Interviewer: The target, an archaeal flavodoxin-like domain-containing protein, offers a site where greasy helical side chains lie beside charged loops. How does a small binder cover the former while giving the latter something in exchange for the water they lose?

The target sequence is: MKILIAYYSETGNTKQVAEAIYEEASRDHDVELVELQDVSIDALSNSQLVFLGTPCHDADLAKSLKRFLAILPENPDFILAGFFTHAVYMPEETSRRKELYEKWAGKCVSSFERVCQEKSIKLLGYFHCCGSPSPPIETFIHQVIITSAEEWKEYLSEIRKHPNFEDLQNAKDFARTIIRRSDHHRKQINPFPPRSLNL

The starting 75-residue minibinder is: MAEYIALYFEIQRRVIAGEISPAEFKREFDKLMAKIRRELPAGGDEQSQILWVLEQLYPASLRRAEEDARRRARQ

The two are predicted to dock like this:
Amino acid sequence: MKILIAYYSETGNTKQVAEAIYEEASRDHDVELVELQDVSIDALSNSQLVFLGTPCHDADLAKSLKRFLAILPENPDFILAGFFTHAVYMPEETSRRKELYEKWAGKCVSSFERVCQEKSIKLLGYFHCCGSPSPPIETFIHQVIITSAEEWKEYLSEIRKHPNFEDLQNAKDFARTIIRRSDHHRKQINPFPPRSLNL
Amino acid sequence: MAEYIALYFEIQRRVIAGEISPAEFKREFDKLMAKIRRELPAGGDEQSQILWVLEQLYPASLRRAEEDARRRARQ
Repeated sequence: MKILIAYYSETGNTKQVAEAIYEEASRDHDVELVELQDVSIDALSNSQLVFLGTPCHDADLAKSLKRFLAILPENPDFILAGFFTHAVYMPEETSRRKELYEKWAGKCVSSFERVCQEKSIKLLGYFHCCGSPSPPIETFIHQVIITSAEEWKEYLSEIRKHPNFEDLQNAKDFARTIIRRSDHHRKQINPFPPRSLNL
Repeated sequence: MAEYIALYFEIQRRVIAGEISPAEFKREFDKLMAKIRRELPAGGDEQSQILWVLEQLYPASLRRAEEDARRRARQ
């Protein structure tokens, strides 16, 4: 299968996740890893599965990824999967952490879903994890999001470790799951795979 | 970018310290926002993130600065 992994990353968090997906997918597939600005029309049109990733900006996907999604064709031949990094909490831990995640990162999922629905793009899923904020963003989070001195101390010591080994392992598990789902979907649509897949 | 956010934190430090008035802080903030819009590509990731971050920070900083100015005026 031909796989494209395209990402935008400012501080390297999203790049680490993209590299973990690349490492896992490259074991058995023809994979291209590229920064979003360098995606060619040929790479996109020749791909059967596309992973798109970005950090969370403005509580949503970064503007460059939103613009890239907006120019995608309707009813493309490729299947899509999304990923993003953020500097909030994972939503499963407490109701308060879920509220903060939804307020400060929650639009990322709905933005992927909205565009894929509007353009009839098959979206198989998305992955997210925490990533380390830059020093200016740490100060923003402290002043605006996590204002308690006690919570800040605990949060800061933990967030600086992310993306950690477990996050990157979870990203690889995500890649395997999406590839398996993509193969299953392709076999249902085309029971006679192209000759280029006869190895 | 870090440069612009650092400029904001410097004017915030000055207004909280009483080195500039809340009115001067408003003017410096408006200048900084205009500088960011001039110097960074419109609609780019960096411009959008920085403008948004500063818009989240500014209202609480102004309220604190106004409260501190009133307290100092009583002394």

Designer: All the structures here are computed models, and the binding outcomes are predictions drawn from them, not measurements. At the start, the binder's third helix runs from target Tyr8 and Ser64, past the His57 and Asp58 loop, to Phe140 and Val144. Its first helix meets target Pro136, Thr139 and Gln143. Each mutant is compared with the template, the best design so far.

Interviewer: Does the binder mutation p.Leu57Met weaken or strengthen the grip?

Designer: Neither, the predicted grip is essentially unchanged, so the template stays. Binder Leu57, in the third helix, rests against target Phe140, Gln143 and Val144. Methionine gives up Gln143 but keeps both hydrophobic partners, which may be enough.

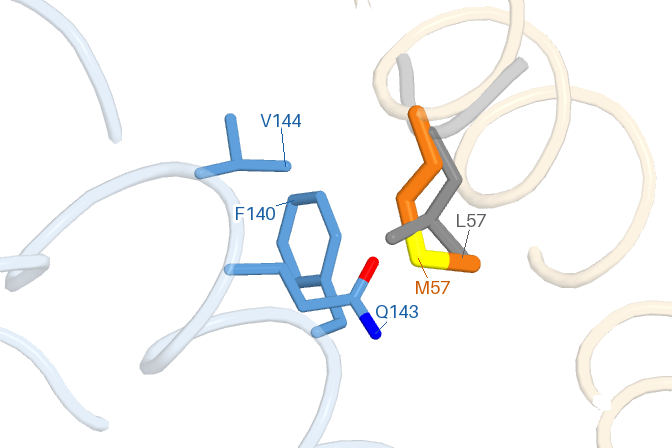
Binder p.Leu57Met beside target Phe140, Gln143 and Val144, with the old side chain gray, the new one orange and target residues blue. Only one of the repeated predictions is pictured each time, with dashes for its possible hydrogen bonds; a bond that most other predictions lack is treated as absent in the text.

Interviewer: Is the p.Asp45Gln mutant predicted to bind more strongly?

Designer: No, it is predicted to bind far more weakly. Binder Asp45, early in the third helix, touches target Tyr8 and hydrogen-bonds to Ser64 and the backbone of Lys63 and Ser64. The mutant cannot be placed reliably. A short carboxylate probably suits those backbone groups better than a longer, neutral amide.

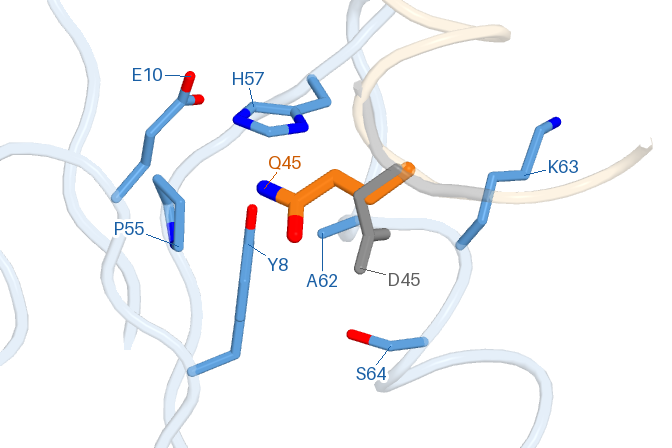
Binder p.Asp45Gln, laid onto the template's pose, near target Tyr8, Lys63 and Ser64.

Interviewer: Does binding get worse or better with p.Ser48Tyr, p.Gln49Tyr and p.Gln56Val together?

Designer: Much worse, the models suggest. In the template, these third-helix residues meet target Lys63, His57 and Phe140, respectively. The mutant has no dependable binding arrangement. Two large rings may crowd the interface, but no single mutation can be blamed.

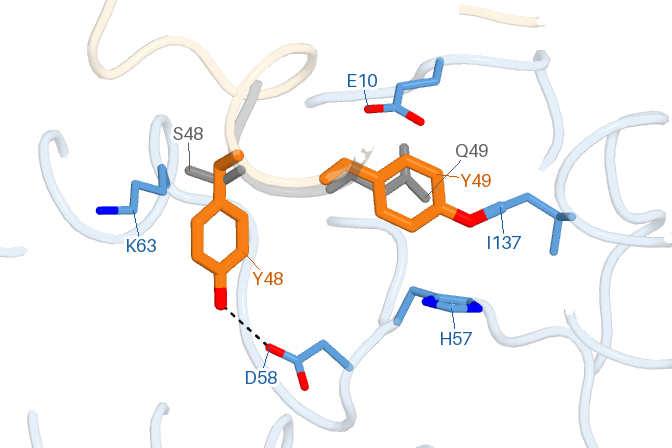
Binder p.Ser48Tyr and p.Gln49Tyr near target His57, Asp58 and Lys63.

Interviewer: For p.Ala2Glu, p.Ile5Val and p.Gln12Glu, which way does binding move?

Designer: Downward: predicted binding deteriorates. In the binder's first helix, Glu2 reaches target Pro136, which alanine only grazed, and Val5 still touches it. Glu12, however, loses glutamine's hydrogen bond to target Gln143. That loss is a plausible cause, though it is not isolated.

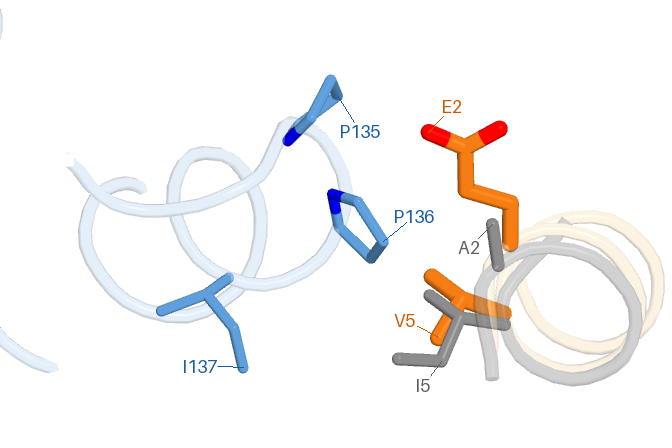
Binder p.Ala2Glu and p.Ile5Val near target Pro135, Pro136 and Ile137.

Interviewer: Does p.Trp52Val loosen or tighten the hold?

Designer: It greatly loosens the predicted hold. Binder Trp52, in the third helix, spans target Asp58, Trp104 and Phe140. With valine, the binder's placement becomes uncertain, presumably because a small branched side chain cannot replace that broad aromatic surface.

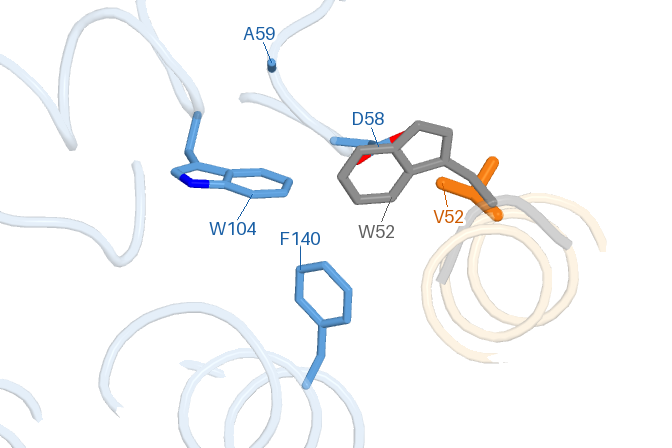
Binder p.Trp52Val near target Asp58, Trp104 and Phe140.

Interviewer: Is the mutant combining p.Asp45Ser, p.Trp52Tyr and p.Val53Ile expected to bind more strongly?

Designer: No, far weaker binding is expected, and no trustworthy pose emerges. The mutations alter the binder's hydrogen-bonding aspartate, its broad tryptophan, and Val53, which lies against target Phe140. Their effects cannot be separated.

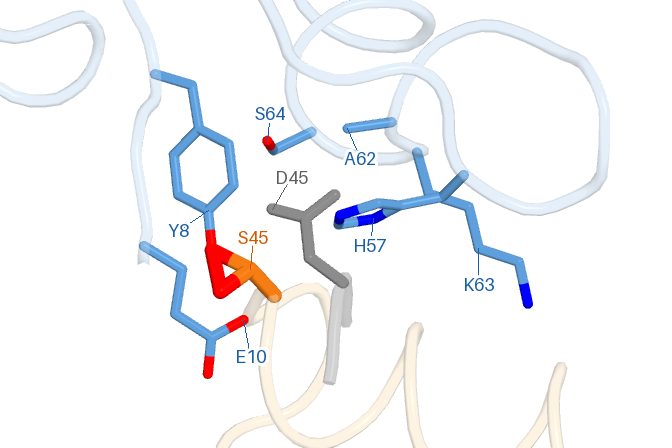
Binder p.Asp45Ser near target Tyr8, Lys63 and Ser64.

Interviewer: Is binding worse or better with p.Gln49His?

Designer: Much better, by prediction, and this mutant becomes the template. Binder His49 keeps glutamine's contact with target His57 and adds a hydrogen bond to Asp58. Binder Ser48 also gains one to target Lys63. The compact imidazole ring seems to combine packing and polarity in a way that suits this loop.

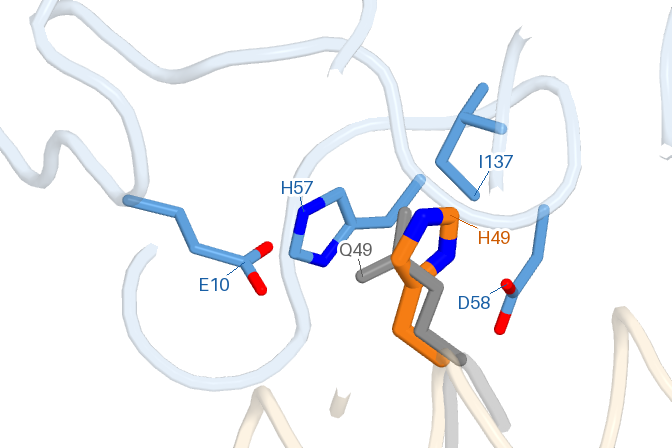
Binder p.Gln49His near target His57, Asp58 and Ile137.

Interviewer: In which direction does p.Ser48Arg take binding?

Designer: Sharply downward, in the prediction. Binder Ser48 hydrogen-bonds to target Lys63, whereas the arginine mutant has no reliable placement. A long, positive side chain beside that lysine could bring both crowding and repulsion.

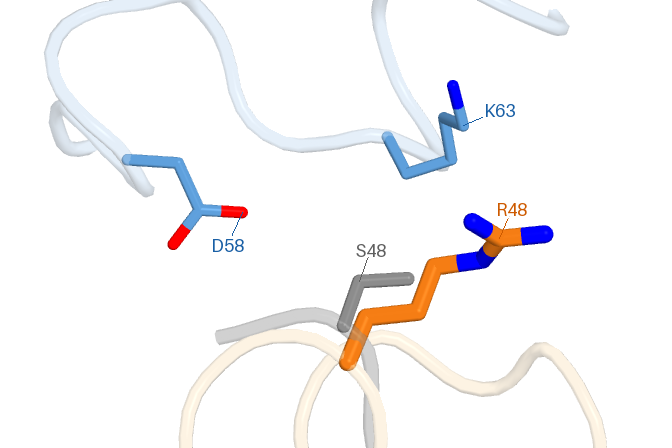
Binder p.Ser48Arg near target Asp58 and Lys63.

Interviewer: Does p.Trp52Lys weaken or strengthen the grip?

Designer: It severely weakens the modelled grip and leaves the pose in doubt. Lysine could in principle pair with target Asp58, but its narrow chain probably cannot cover target Trp104 and Phe140 as tryptophan does.

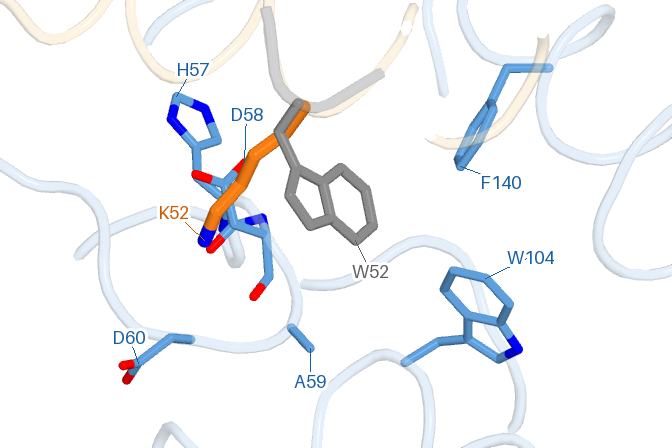
Binder p.Trp52Lys, laid onto the template's pose, near target Asp58, Trp104 and Phe140.

Interviewer: Is p.Ile5Met predicted to bind more strongly?

Designer: Yes, stronger binding is predicted, and Met5 joins His49 in the template. Like isoleucine, it lies against target Pro136, which binder Phe9 now touches too. The flexible, unbranched chain may let the first helix settle better. The gain comes even though binder His49 loses its hydrogen bond to target Asp58.

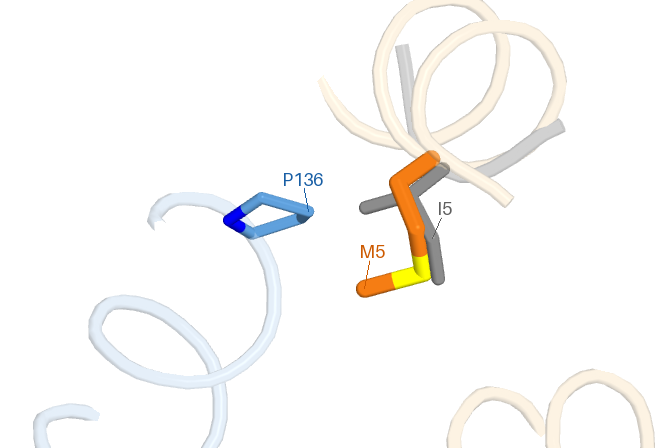
Binder p.Ile5Met beside target Pro136.

Interviewer: On this template, does binding get worse or better with p.Leu57Met?

Designer: Most likely neither, according to the models, so leucine stays. Methionine keeps target Phe140 while giving up Gln143 and Val144, which suggests that those latter contacts contribute little from this position.

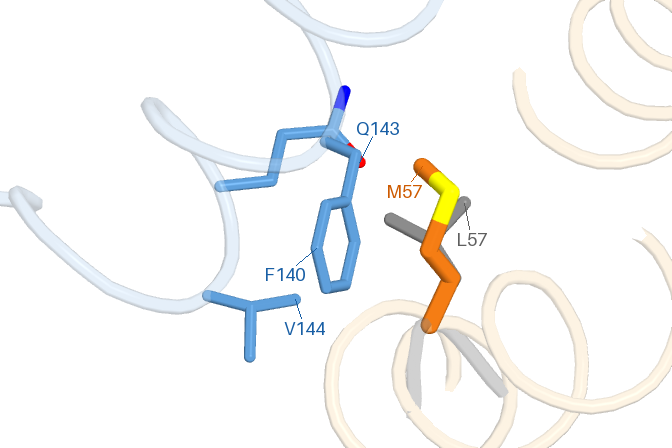
Binder p.Leu57Met near target Phe140, Gln143 and Val144.

Interviewer: With Met5 in place, which way does p.Trp52Lys move binding?

Designer: Steeply downward, as computed. Binder Lys52 touches target Asp58 but loses Trp104 and Phe140. Binder Gln56 picks up a contact with target Trp104, apparently a poor replacement for the tryptophan's aromatic packing.

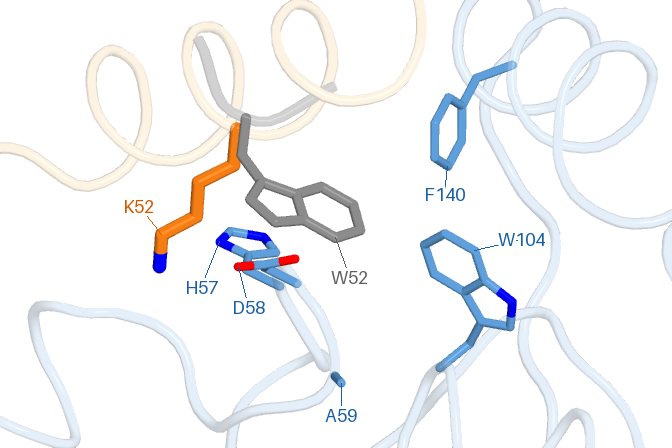
Binder p.Trp52Lys near target Asp58, Trp104 and Phe140.

Interviewer: Does p.Ala60Leu weaken or strengthen the hold?

Designer: It weakens the predicted hold. Binder Ala60, in the third helix, only brushes target Gln143 and Val144, while leucine packs against Val144. The contacts do not explain the decline.

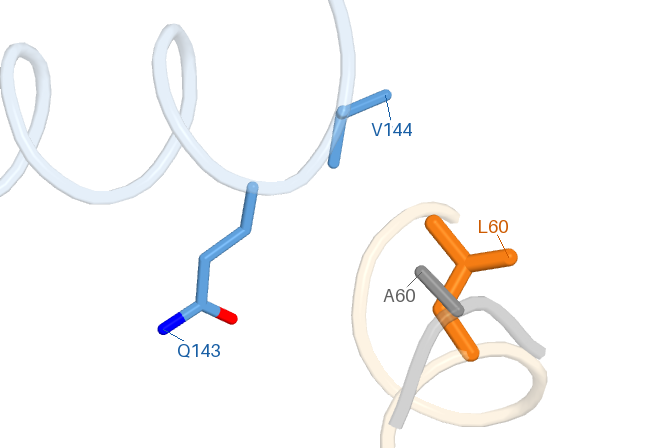
Binder p.Ala60Leu near target Gln143 and Val144.

Interviewer: Is the mutant with p.Phe9Tyr, p.Gly44Arg and p.Ala60Thr expected to bind more strongly?

Designer: No, it is expected to bind more weakly. Binder Tyr9 keeps target Thr139 and adds a hydrogen bond to it, but leaves Pro136. In the binder's loop, Gly44 skimmed target Arg67, and Arg44 finds no steady partner. Thr60 stays as peripheral as alanine.

Binder Met1 gains target Pro136, and Met5 gains Pro135 and Thr139. However, binder Trp52 loses target Trp104, while Val53 and Leu57 lose Phe140. The first helix may be gaining at the third's expense, though which mutation is responsible is unclear.

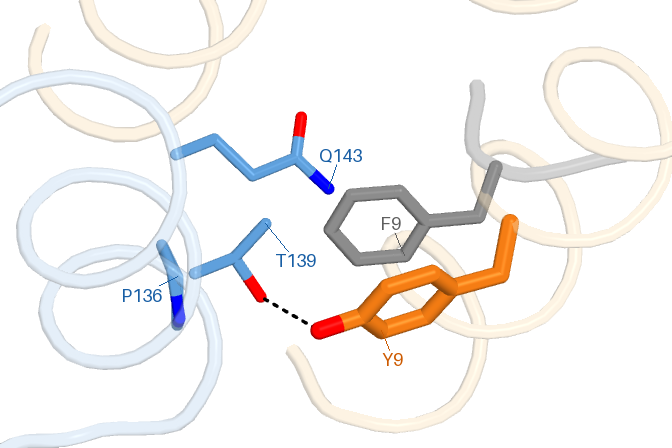
Binder p.Phe9Tyr near target Pro136, Thr139 and Gln143.

Interviewer: Does binding get worse or better with p.Phe9Leu, p.Leu57Met and p.Arg64Met?

Designer: Better, the predictions say, and all three enter the template. Binder Leu9 keeps target Thr139 but releases Pro136, and Met57 keeps only Phe140. Farther along the third helix, Met64 settles against target Gln143, which arginine hardly reached. Binder Met1 gains target Pro136, and His49 gains Ile137. Since p.Leu57Met alone makes little difference, the benefit probably comes from the other mutations or from the combination.

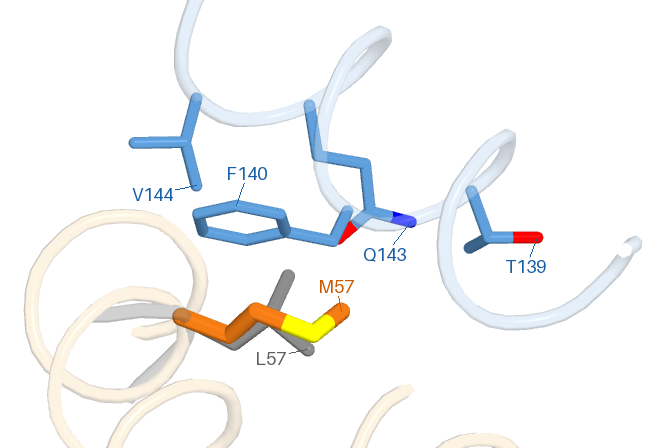
Binder p.Leu57Met near target Thr139, Phe140, Gln143 and Val144.

Interviewer: Which design ranks best overall?

Designer: The one carrying p.Ile5Met, p.Phe9Leu, p.Gln49His, p.Leu57Met and p.Arg64Met. It is predicted to bind far better than the start, with a confidently modelled interface.

Its sequence is: MAEYMALYLEIQRRVIAGEISPAEFKREFDKLMAKIRRELPAGGDEQSHILWVLEQMYPASLRMAEEDARRRARQ

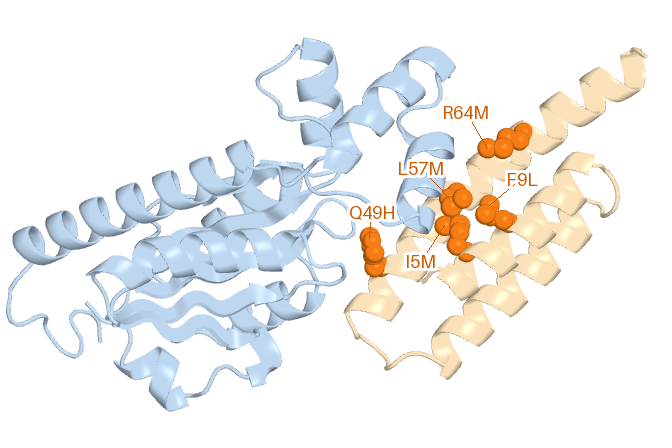
The whole final complex, with the target pale blue, the binder pale orange and side chains that differ from the start as orange spheres.

Interviewer: What does this target want from a binder?

Designer: The predictions favor a third helix with Asp45 hydrogen-bonding to target Lys63 and Ser64, a small polar Ser48 beside target Lys63, His49 against target His57, and a broad aromatic Trp52 across target Trp104 and Phe140. Binder Val53, Gln56 and either leucine or methionine at 57 complete the cover of Phe140.

In the first helix, they favor flexible, hydrophobic Met5 against target Pro136. The best design also has Leu9 on target Thr139, Gln12 and Met64 at target Gln143, and the Gly43 backbone bonded to target Arg67, though their separate contributions are unknown.

They disfavor a longer, neutral side chain at binder position 45, arginine at 48, valine or lysine at 52, and leucine's extra bulk at 60.